# Fitting an antibody to a helical site on an AsnC family protein

This site on an AsnC family protein mixes two kinds of chemistry. Its helices display glutamates and arginines, which are costly to bury without polar partners, beside tryptophans and aliphatic side chains. An antibody has to accommodate both within one footprint.

Target sequence: MSRSSPQGWKAEVATTLRAIQEVRQTCDNTELATVKHARKAGLSWAEIATALGVSRQAVWERWHEIDETLPKNDQWGPSALNDTASAGSAATDSSSA

Starting antibody Fv: VH: QVQLVQSGAEVKKPGASVKVSCKASGYTFTNHGMHWVRQAPGQGLEWMGYINRNGGKTKYAQNFQDRVTMTRDTSISTAYMELSRLRSDDTAVYYCARALLYSSSGGMGYWGQGTTVTVSS VL: DIVMSQSPSSLSASVGDRVTITCKSSQSLYNSEISNYDLAWYQQKPGKSPKLLIYWADKLQSGVPDRFSGSGSGTDFTLTISSLQPEDFATYYCQQLYSGSTFGQGTKLEIK

All structures and outcomes here were computed, and binding was never measured. Residues are numbered sequentially along each chain, not by an antibody scheme.

Initially, heavy-chain loops CDR-H2 and CDR-H3 gathered around target Glu61 and Glu65, while light-chain CDR-L1 met target Arg56 and Trp60. Each variant was made from the parent, the best design so far, and its swaps were carried forward only where stated.

## 1. Heavy-chain Tyr102 to Asp and Ser104 to His

Predicted affinity was far lower with these swaps. Tyr102 had rested against target Glu61 and Arg62, and the Ser104 backbone had hydrogen-bonded to target Glu65. The variant could not be placed reliably, so repulsion between Asp102 and Glu61 is only a possible cause.

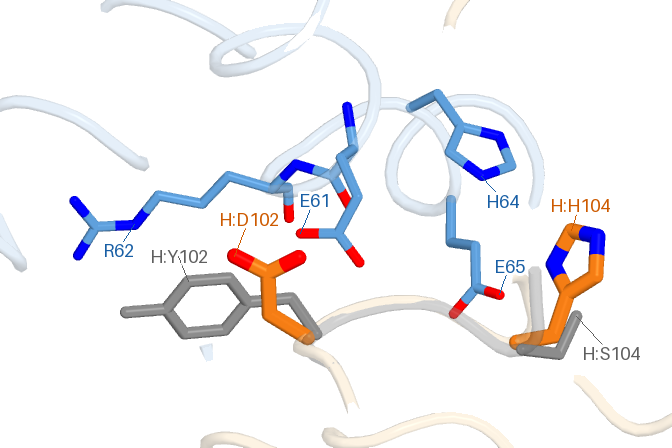
Heavy-chain Tyr102 to Asp and Ser104 to His on the parent's pose, with old side chains gray, new ones orange, and target Glu61, Arg62, His64 and Glu65 blue. Here and below, any dashes link polar atoms that lie close in one sampled model; the description keeps to bonds found in a majority of the models.

## 2. Light-chain Asp38 to Leu

The modelled interface improved, making this variant the parent. Aspartate had made no consistent contact, whereas leucine lay against target Trp60, plausibly offering the indole a suitable nonpolar surface. The pose shifted, and light-chain Glu33 also reached target Trp45.

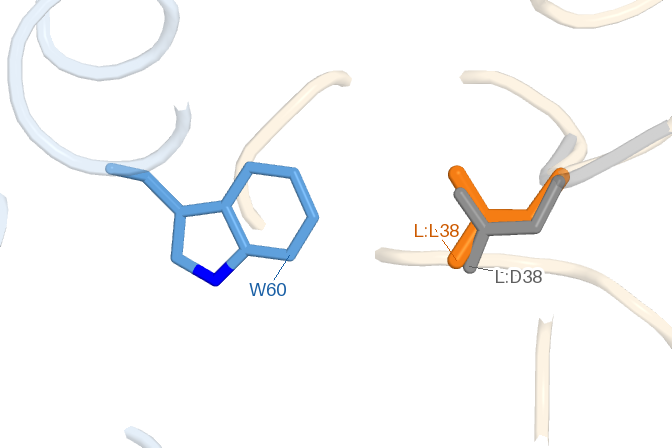
Light-chain Asp38 to Leu beside target Trp60, overlaid on the variant's pose.

## 3. Light-chain Asn31 to Phe and Leu38 to Met

Together these swaps reduced predicted binding. Both positions still touched target Trp60, but the antibody moved and light-chain Glu33 lost target Trp45. Bulkier or longer side chains may have fitted this corner less well.

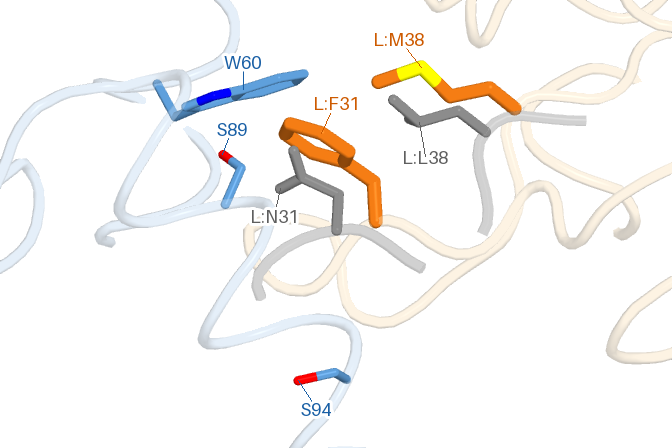
Light-chain Asn31 to Phe and Leu38 to Met, with target Trp60, Ser89 and Ser94.

## 4. Heavy-chain Lys57 to Asn and light-chain Trp56 to Asn

The modelled interface deteriorated. Lys57 had leaned on target Glu68, which Asn57 only grazed, and Asn56 lost the tryptophan's packing against target Gln57 and Glu61. New contacts between heavy-chain Ser103 and target His64 apparently did not compensate.

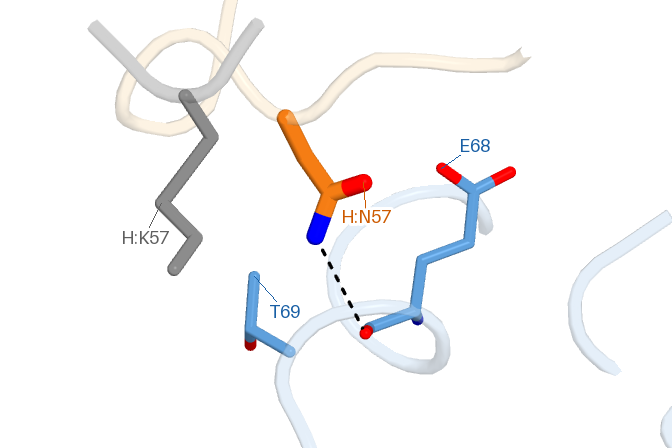
Heavy-chain Lys57 to Asn near target Glu68 and Thr69.

## 5. Heavy-chain Lys57 to His

Predicted binding was essentially unchanged. Histidine preserved the contact with target Glu68 in a shifted pose, suggesting that lysine's full positive charge was dispensable.

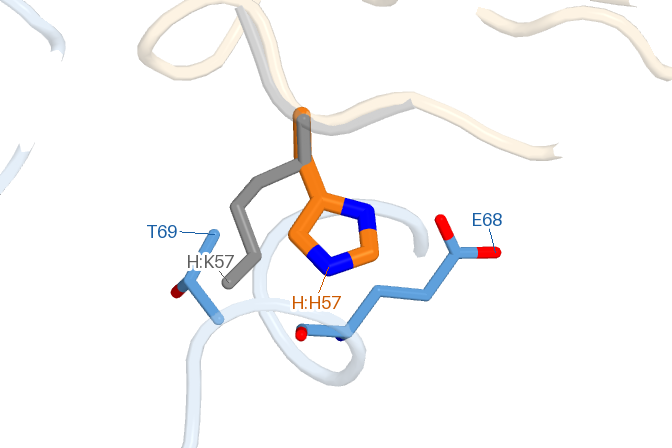
Heavy-chain Lys57 to His, overlaid near target Glu68 and Thr69.

## 6. Heavy-chain Ser104 to Arg

This swap left predicted affinity about level. Arginine retained the backbone hydrogen bond to target Glu65 and replaced serine's side-chain bond with salt bridges to target Glu65 and Glu68. The cost of desolvating and immobilizing arginine may have cancelled the attraction.

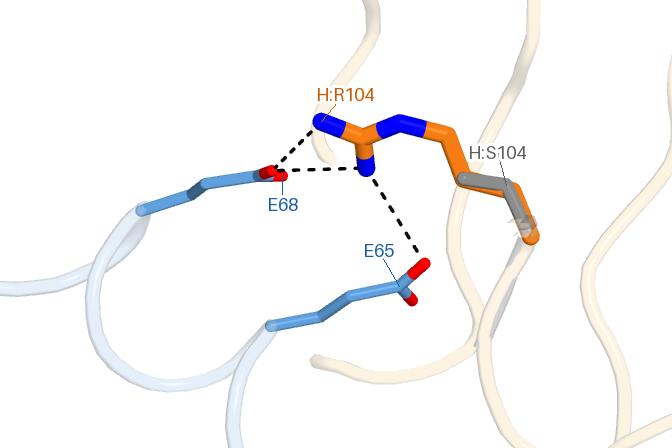
Heavy-chain Ser104 to Arg with target Glu65 and Glu68.

## 7. Heavy-chain Tyr102 to Phe

Predicted binding held steady. Phenylalanine packed against target Glu61 and Arg62 as tyrosine had, and its backbone still bonded to Glu61, so the hydroxyl seemed to contribute little.

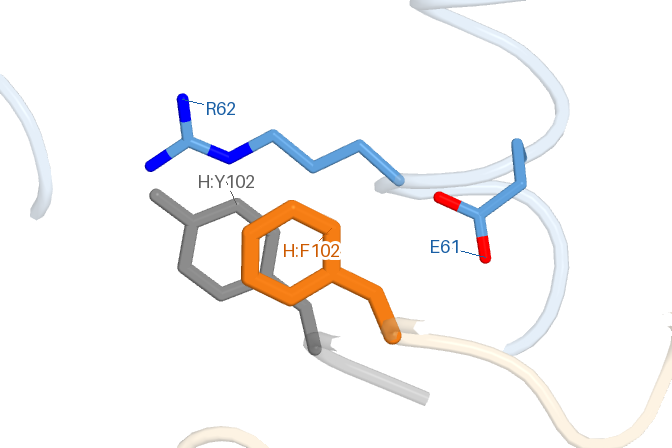
Heavy-chain Tyr102 to Phe beside target Glu61 and Arg62.

## 8. Heavy-chain Lys57 to Arg and light-chain Leu38 to Phe

The pair gave lower predicted affinity. Position 57 left target Glu68 for Trp76 and Ser79, while Phe38 stayed on target Trp60. Losses elsewhere may explain the decline: heavy-chain Tyr50 lost its hydrogen bond to target Glu65, heavy-chain Ser105 left Trp60, and light-chain Glu33 left target Trp45.

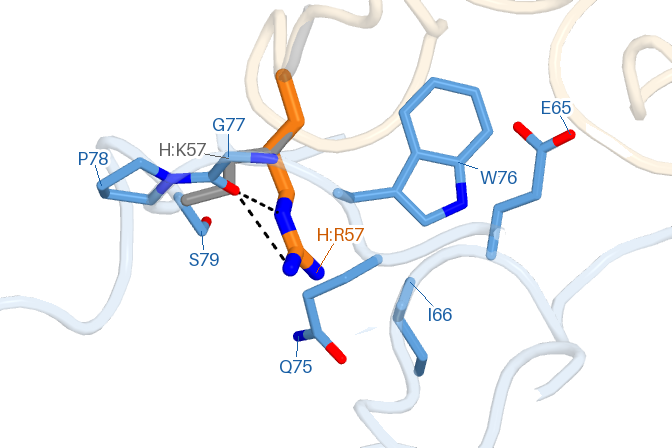
Heavy-chain Lys57 to Arg, overlaid with target residues including Glu65, Trp76 and Ser79.

## 9. Light-chain Asn31 to Tyr and Glu33 to Phe

Predicted binding was sharply reduced. Both original residues had touched target Trp60, and Glu33 had also met target Trp45 and formed a salt bridge with target Arg56. Two added rings may have crowded the loop, but no dependable pose emerged to show this.

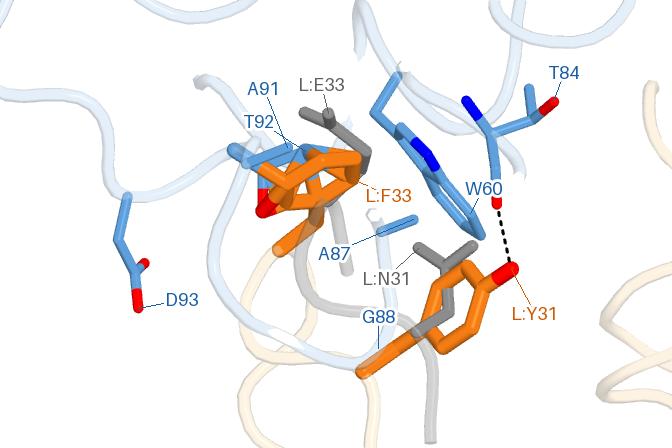
Light-chain Asn31 to Tyr and Glu33 to Phe, with target residues including Trp60, Thr84 and Asp93.

## 10. Light-chain Ser32 to Arg and Ser35 to Thr

Little changed in predicted affinity. Ser32 had only brushed target Arg56, whereas Arg32 and light-chain Glu33 now made backbone hydrogen bonds to it. Thr35 came just within reach of target Arg56 and Gln57. These additions brought no evident benefit.

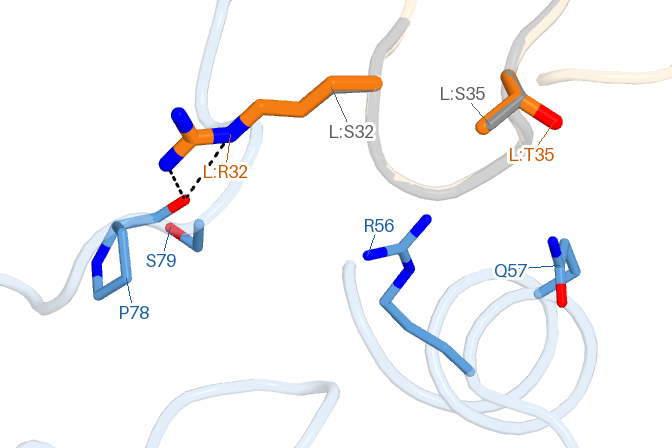
Light-chain Ser32 to Arg and Ser35 to Thr, overlaid near target Arg56 and Gln57.

## 11. Heavy-chain Asn54 to Ser

With this swap, the modelled interface deteriorated. Asparagine had packed against target Glu65 and Ile66, which serine seemed too short to reach. In the shifted pose, heavy-chain Ser104 also lost its side-chain hydrogen bond to Glu65.

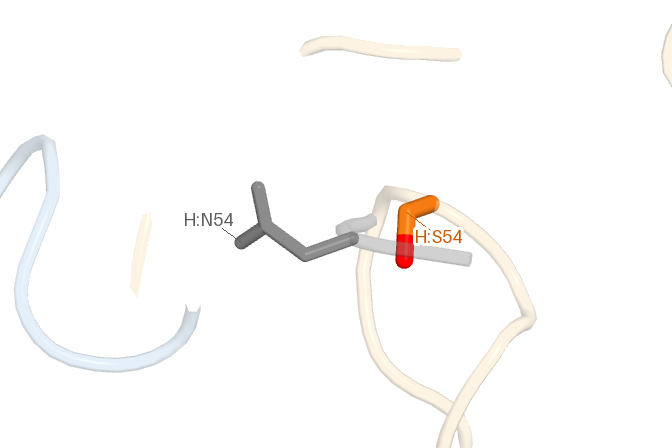
Heavy-chain Asn54 to Ser, overlaid with no target residue near enough to draw.

## 12. Heavy-chain Asn52 to Arg and Ser103 to Tyr

Much lower predicted affinity followed. Asn52 had scarcely met the target, but Ser103 had hydrogen-bonded to target Glu61 through both backbone and side chain while touching target Glu65. Larger residues may have disrupted this close fit, although the variant's pose was too uncertain to tell.

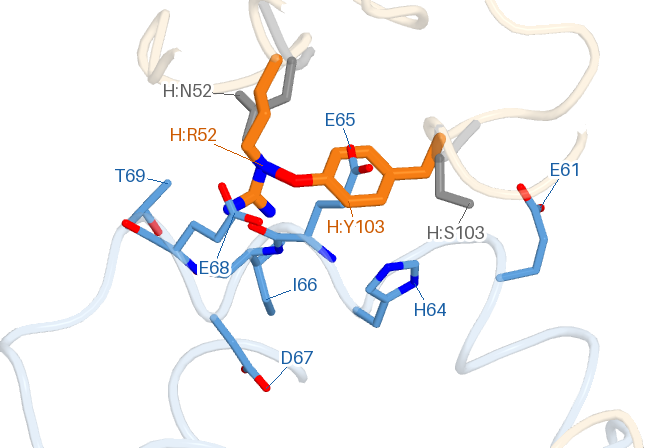
Heavy-chain Asn52 to Arg and Ser103 to Tyr on the parent's pose, near target Glu61, Glu65 and Glu68.

## 13. Heavy-chain Asn54 to Phe and light-chain Asn31 to Glu

Predicted binding was improved, and both swaps entered the parent. Phe54 kept target Glu65 and Ile66 and added target Leu32 and Trp63, apparently covering a hydrophobic patch. Glu31 touched target Trp60 as asparagine had, and heavy-chain Lys59 gained a salt bridge to target Glu68. Neither swap was tried alone, so the credit cannot be divided.

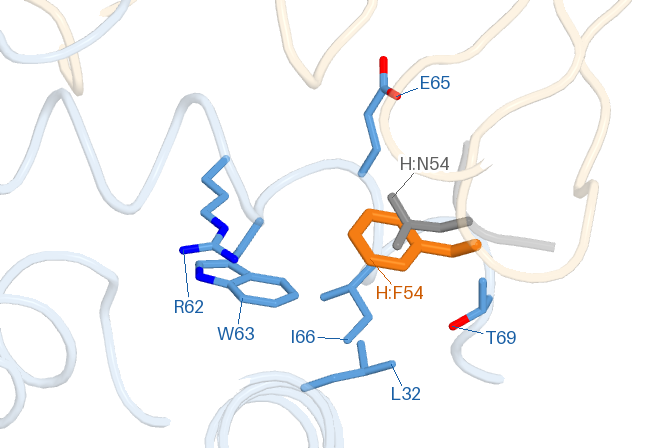
Heavy-chain Asn54 to Phe among target Leu32, Trp63, Glu65 and Ile66.

## 14. Light-chain Glu33 to Ile and Leu38 to Phe

This combination lowered predicted affinity. Ile33 touched target Arg56 and Trp60, but lost the Arg56 salt bridge and the contact with target Trp45. Phe38 remained on Trp60 while heavy-chain Ser105 left it, as in variant 8, suggesting crowding by the ring. Heavy-chain Asn52 gained a hydrogen bond to target Glu68, evidently too little compensation.

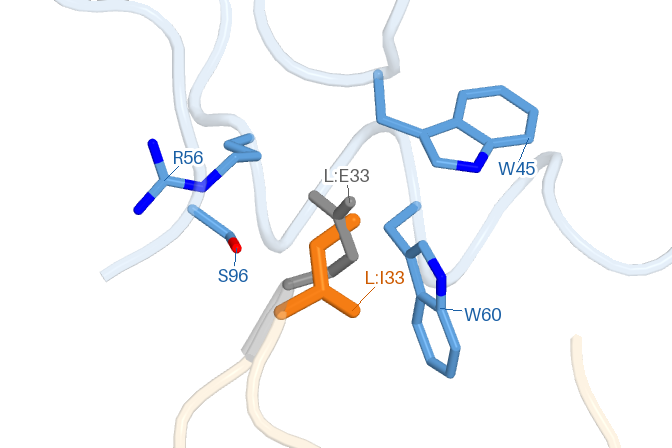
Light-chain Glu33 to Ile with target Trp45, Arg56 and Trp60.

## 15. Heavy-chain Tyr50 to Ile and Ser104 to Ile

The modelled interface deteriorated here. Both original hydroxyls had hydrogen-bonded to target Glu65. Ile50 made no lasting contact and Ile104 kept only its backbone bond, probably leaving the carboxylate short of partners. Heavy-chain Lys57 newly touched target Thr69.

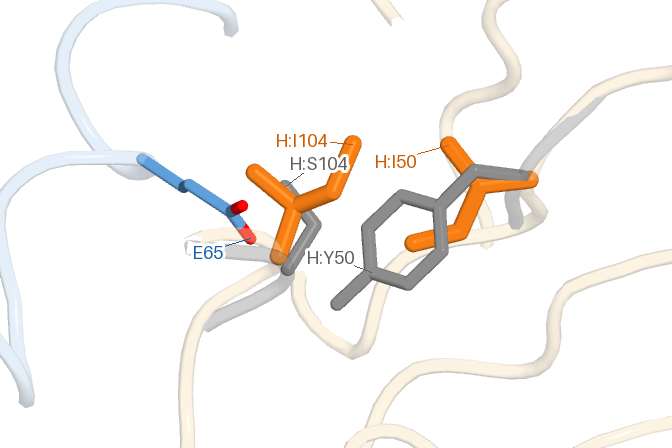
Heavy-chain Tyr50 to Ile and Ser104 to Ile, overlaid around target Glu65.

## 16. Heavy-chain Leu101 to Val

Predicted binding was reduced. Both residues packed against target Glu61, so the contacts do not explain the difference.

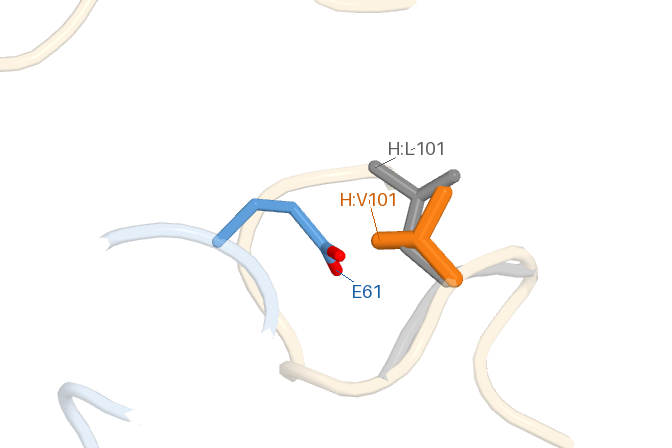
Heavy-chain Leu101 to Val, overlaid beside target Glu61.

## 17. Heavy-chain Tyr102 to Val

Valine gave lower predicted affinity. Contacts with target Glu61 and Arg62 persisted, and light-chain Glu33 gained packing against target Arg56, leaving no obvious cause. Since phenylalanine had been tolerated, a broad ring may suit this position better than a short, branched side chain.

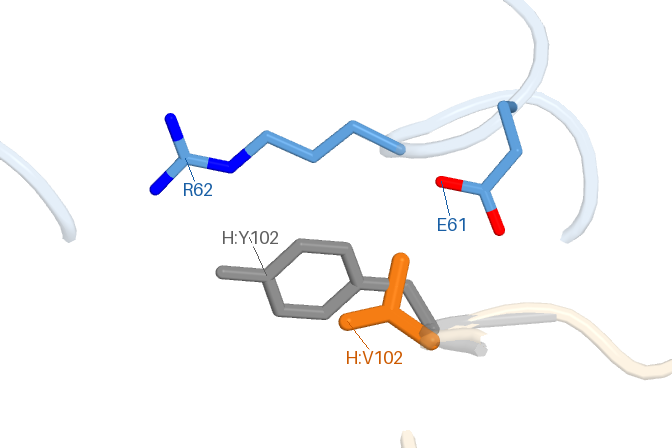
Heavy-chain Tyr102 to Val beside target Glu61 and Arg62.

## 18. Heavy-chain Phe54 to Ile and light-chain Glu33 to Gln

Predicted affinity was higher, and both swaps were kept. Ile54 covered target Leu32, Trp63, Glu65 and Ile66 as phenylalanine had, perhaps leaving more room for heavy-chain Arg53, which now touched Trp63. Gln33 held target Trp45 and Trp60 without the salt bridge to target Arg56. That bridge therefore seemed dispensable, though either swap could have driven the gain.

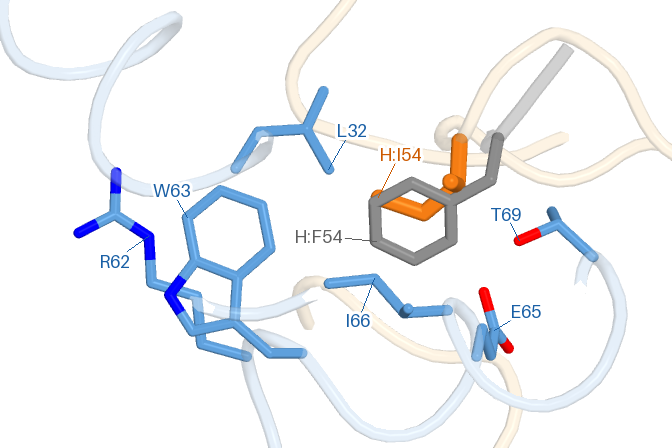
Heavy-chain Phe54 to Ile among target Leu32, Trp63, Glu65 and Ile66.

## What the predictions favor

Variant 18 was the best overall, carrying heavy-chain Ile54 and light-chain Glu31, Gln33 and Leu38. Its predicted affinity was far higher than the starting design's, and its interface was modelled with moderate confidence.

Final sequence: VH: QVQLVQSGAEVKKPGASVKVSCKASGYTFTNHGMHWVRQAPGQGLEWMGYINRIGGKTKYAQNFQDRVTMTRDTSISTAYMELSRLRSDDTAVYYCARALLYSSSGGMGYWGQGTTVTVSS VL: DIVMSQSPSSLSASVGDRVTITCKSSQSLYESQISNYLLAWYQQKPGKSPKLLIYWADKLQSGVPDRFSGSGSGTDFTLTISSLQPEDFATYYCQQLYSGSTFGQGTKLEIK

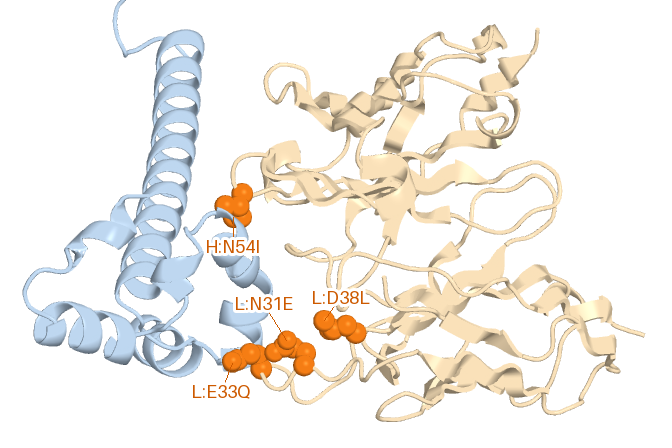
The final complex, with the target pale blue, the antibody pale orange, and side chains that differ from the start as orange spheres.

The predictions favor a polar centre flanked by nonpolar packing. In the heavy chain, the hydroxyls of Tyr50, Ser103 and Ser104 serve target Glu61 and Glu65, supported by Leu101 and an aromatic residue at 102. On one flank, the better designs place a hydrophobic heavy-chain residue 54 against target Leu32, Trp63 and Ile66. On the other, light-chain Leu38 meets target Trp60, light-chain Gln33 spans target Trp45 and Trp60, and light-chain Trp56 covers target Gln57 and Glu61.

Single swaps argue against serine at heavy-chain 54 and valine at heavy-chain 101 or 102. Paired swaps caution, less specifically, against stripping hydrogen-bond donors from around the target's glutamates or adding rings at light-chain 31, 33 and 38. Extra salt bridges alone offered no predicted gain, so side chains of well-matched size and shape appear to matter more than added charge.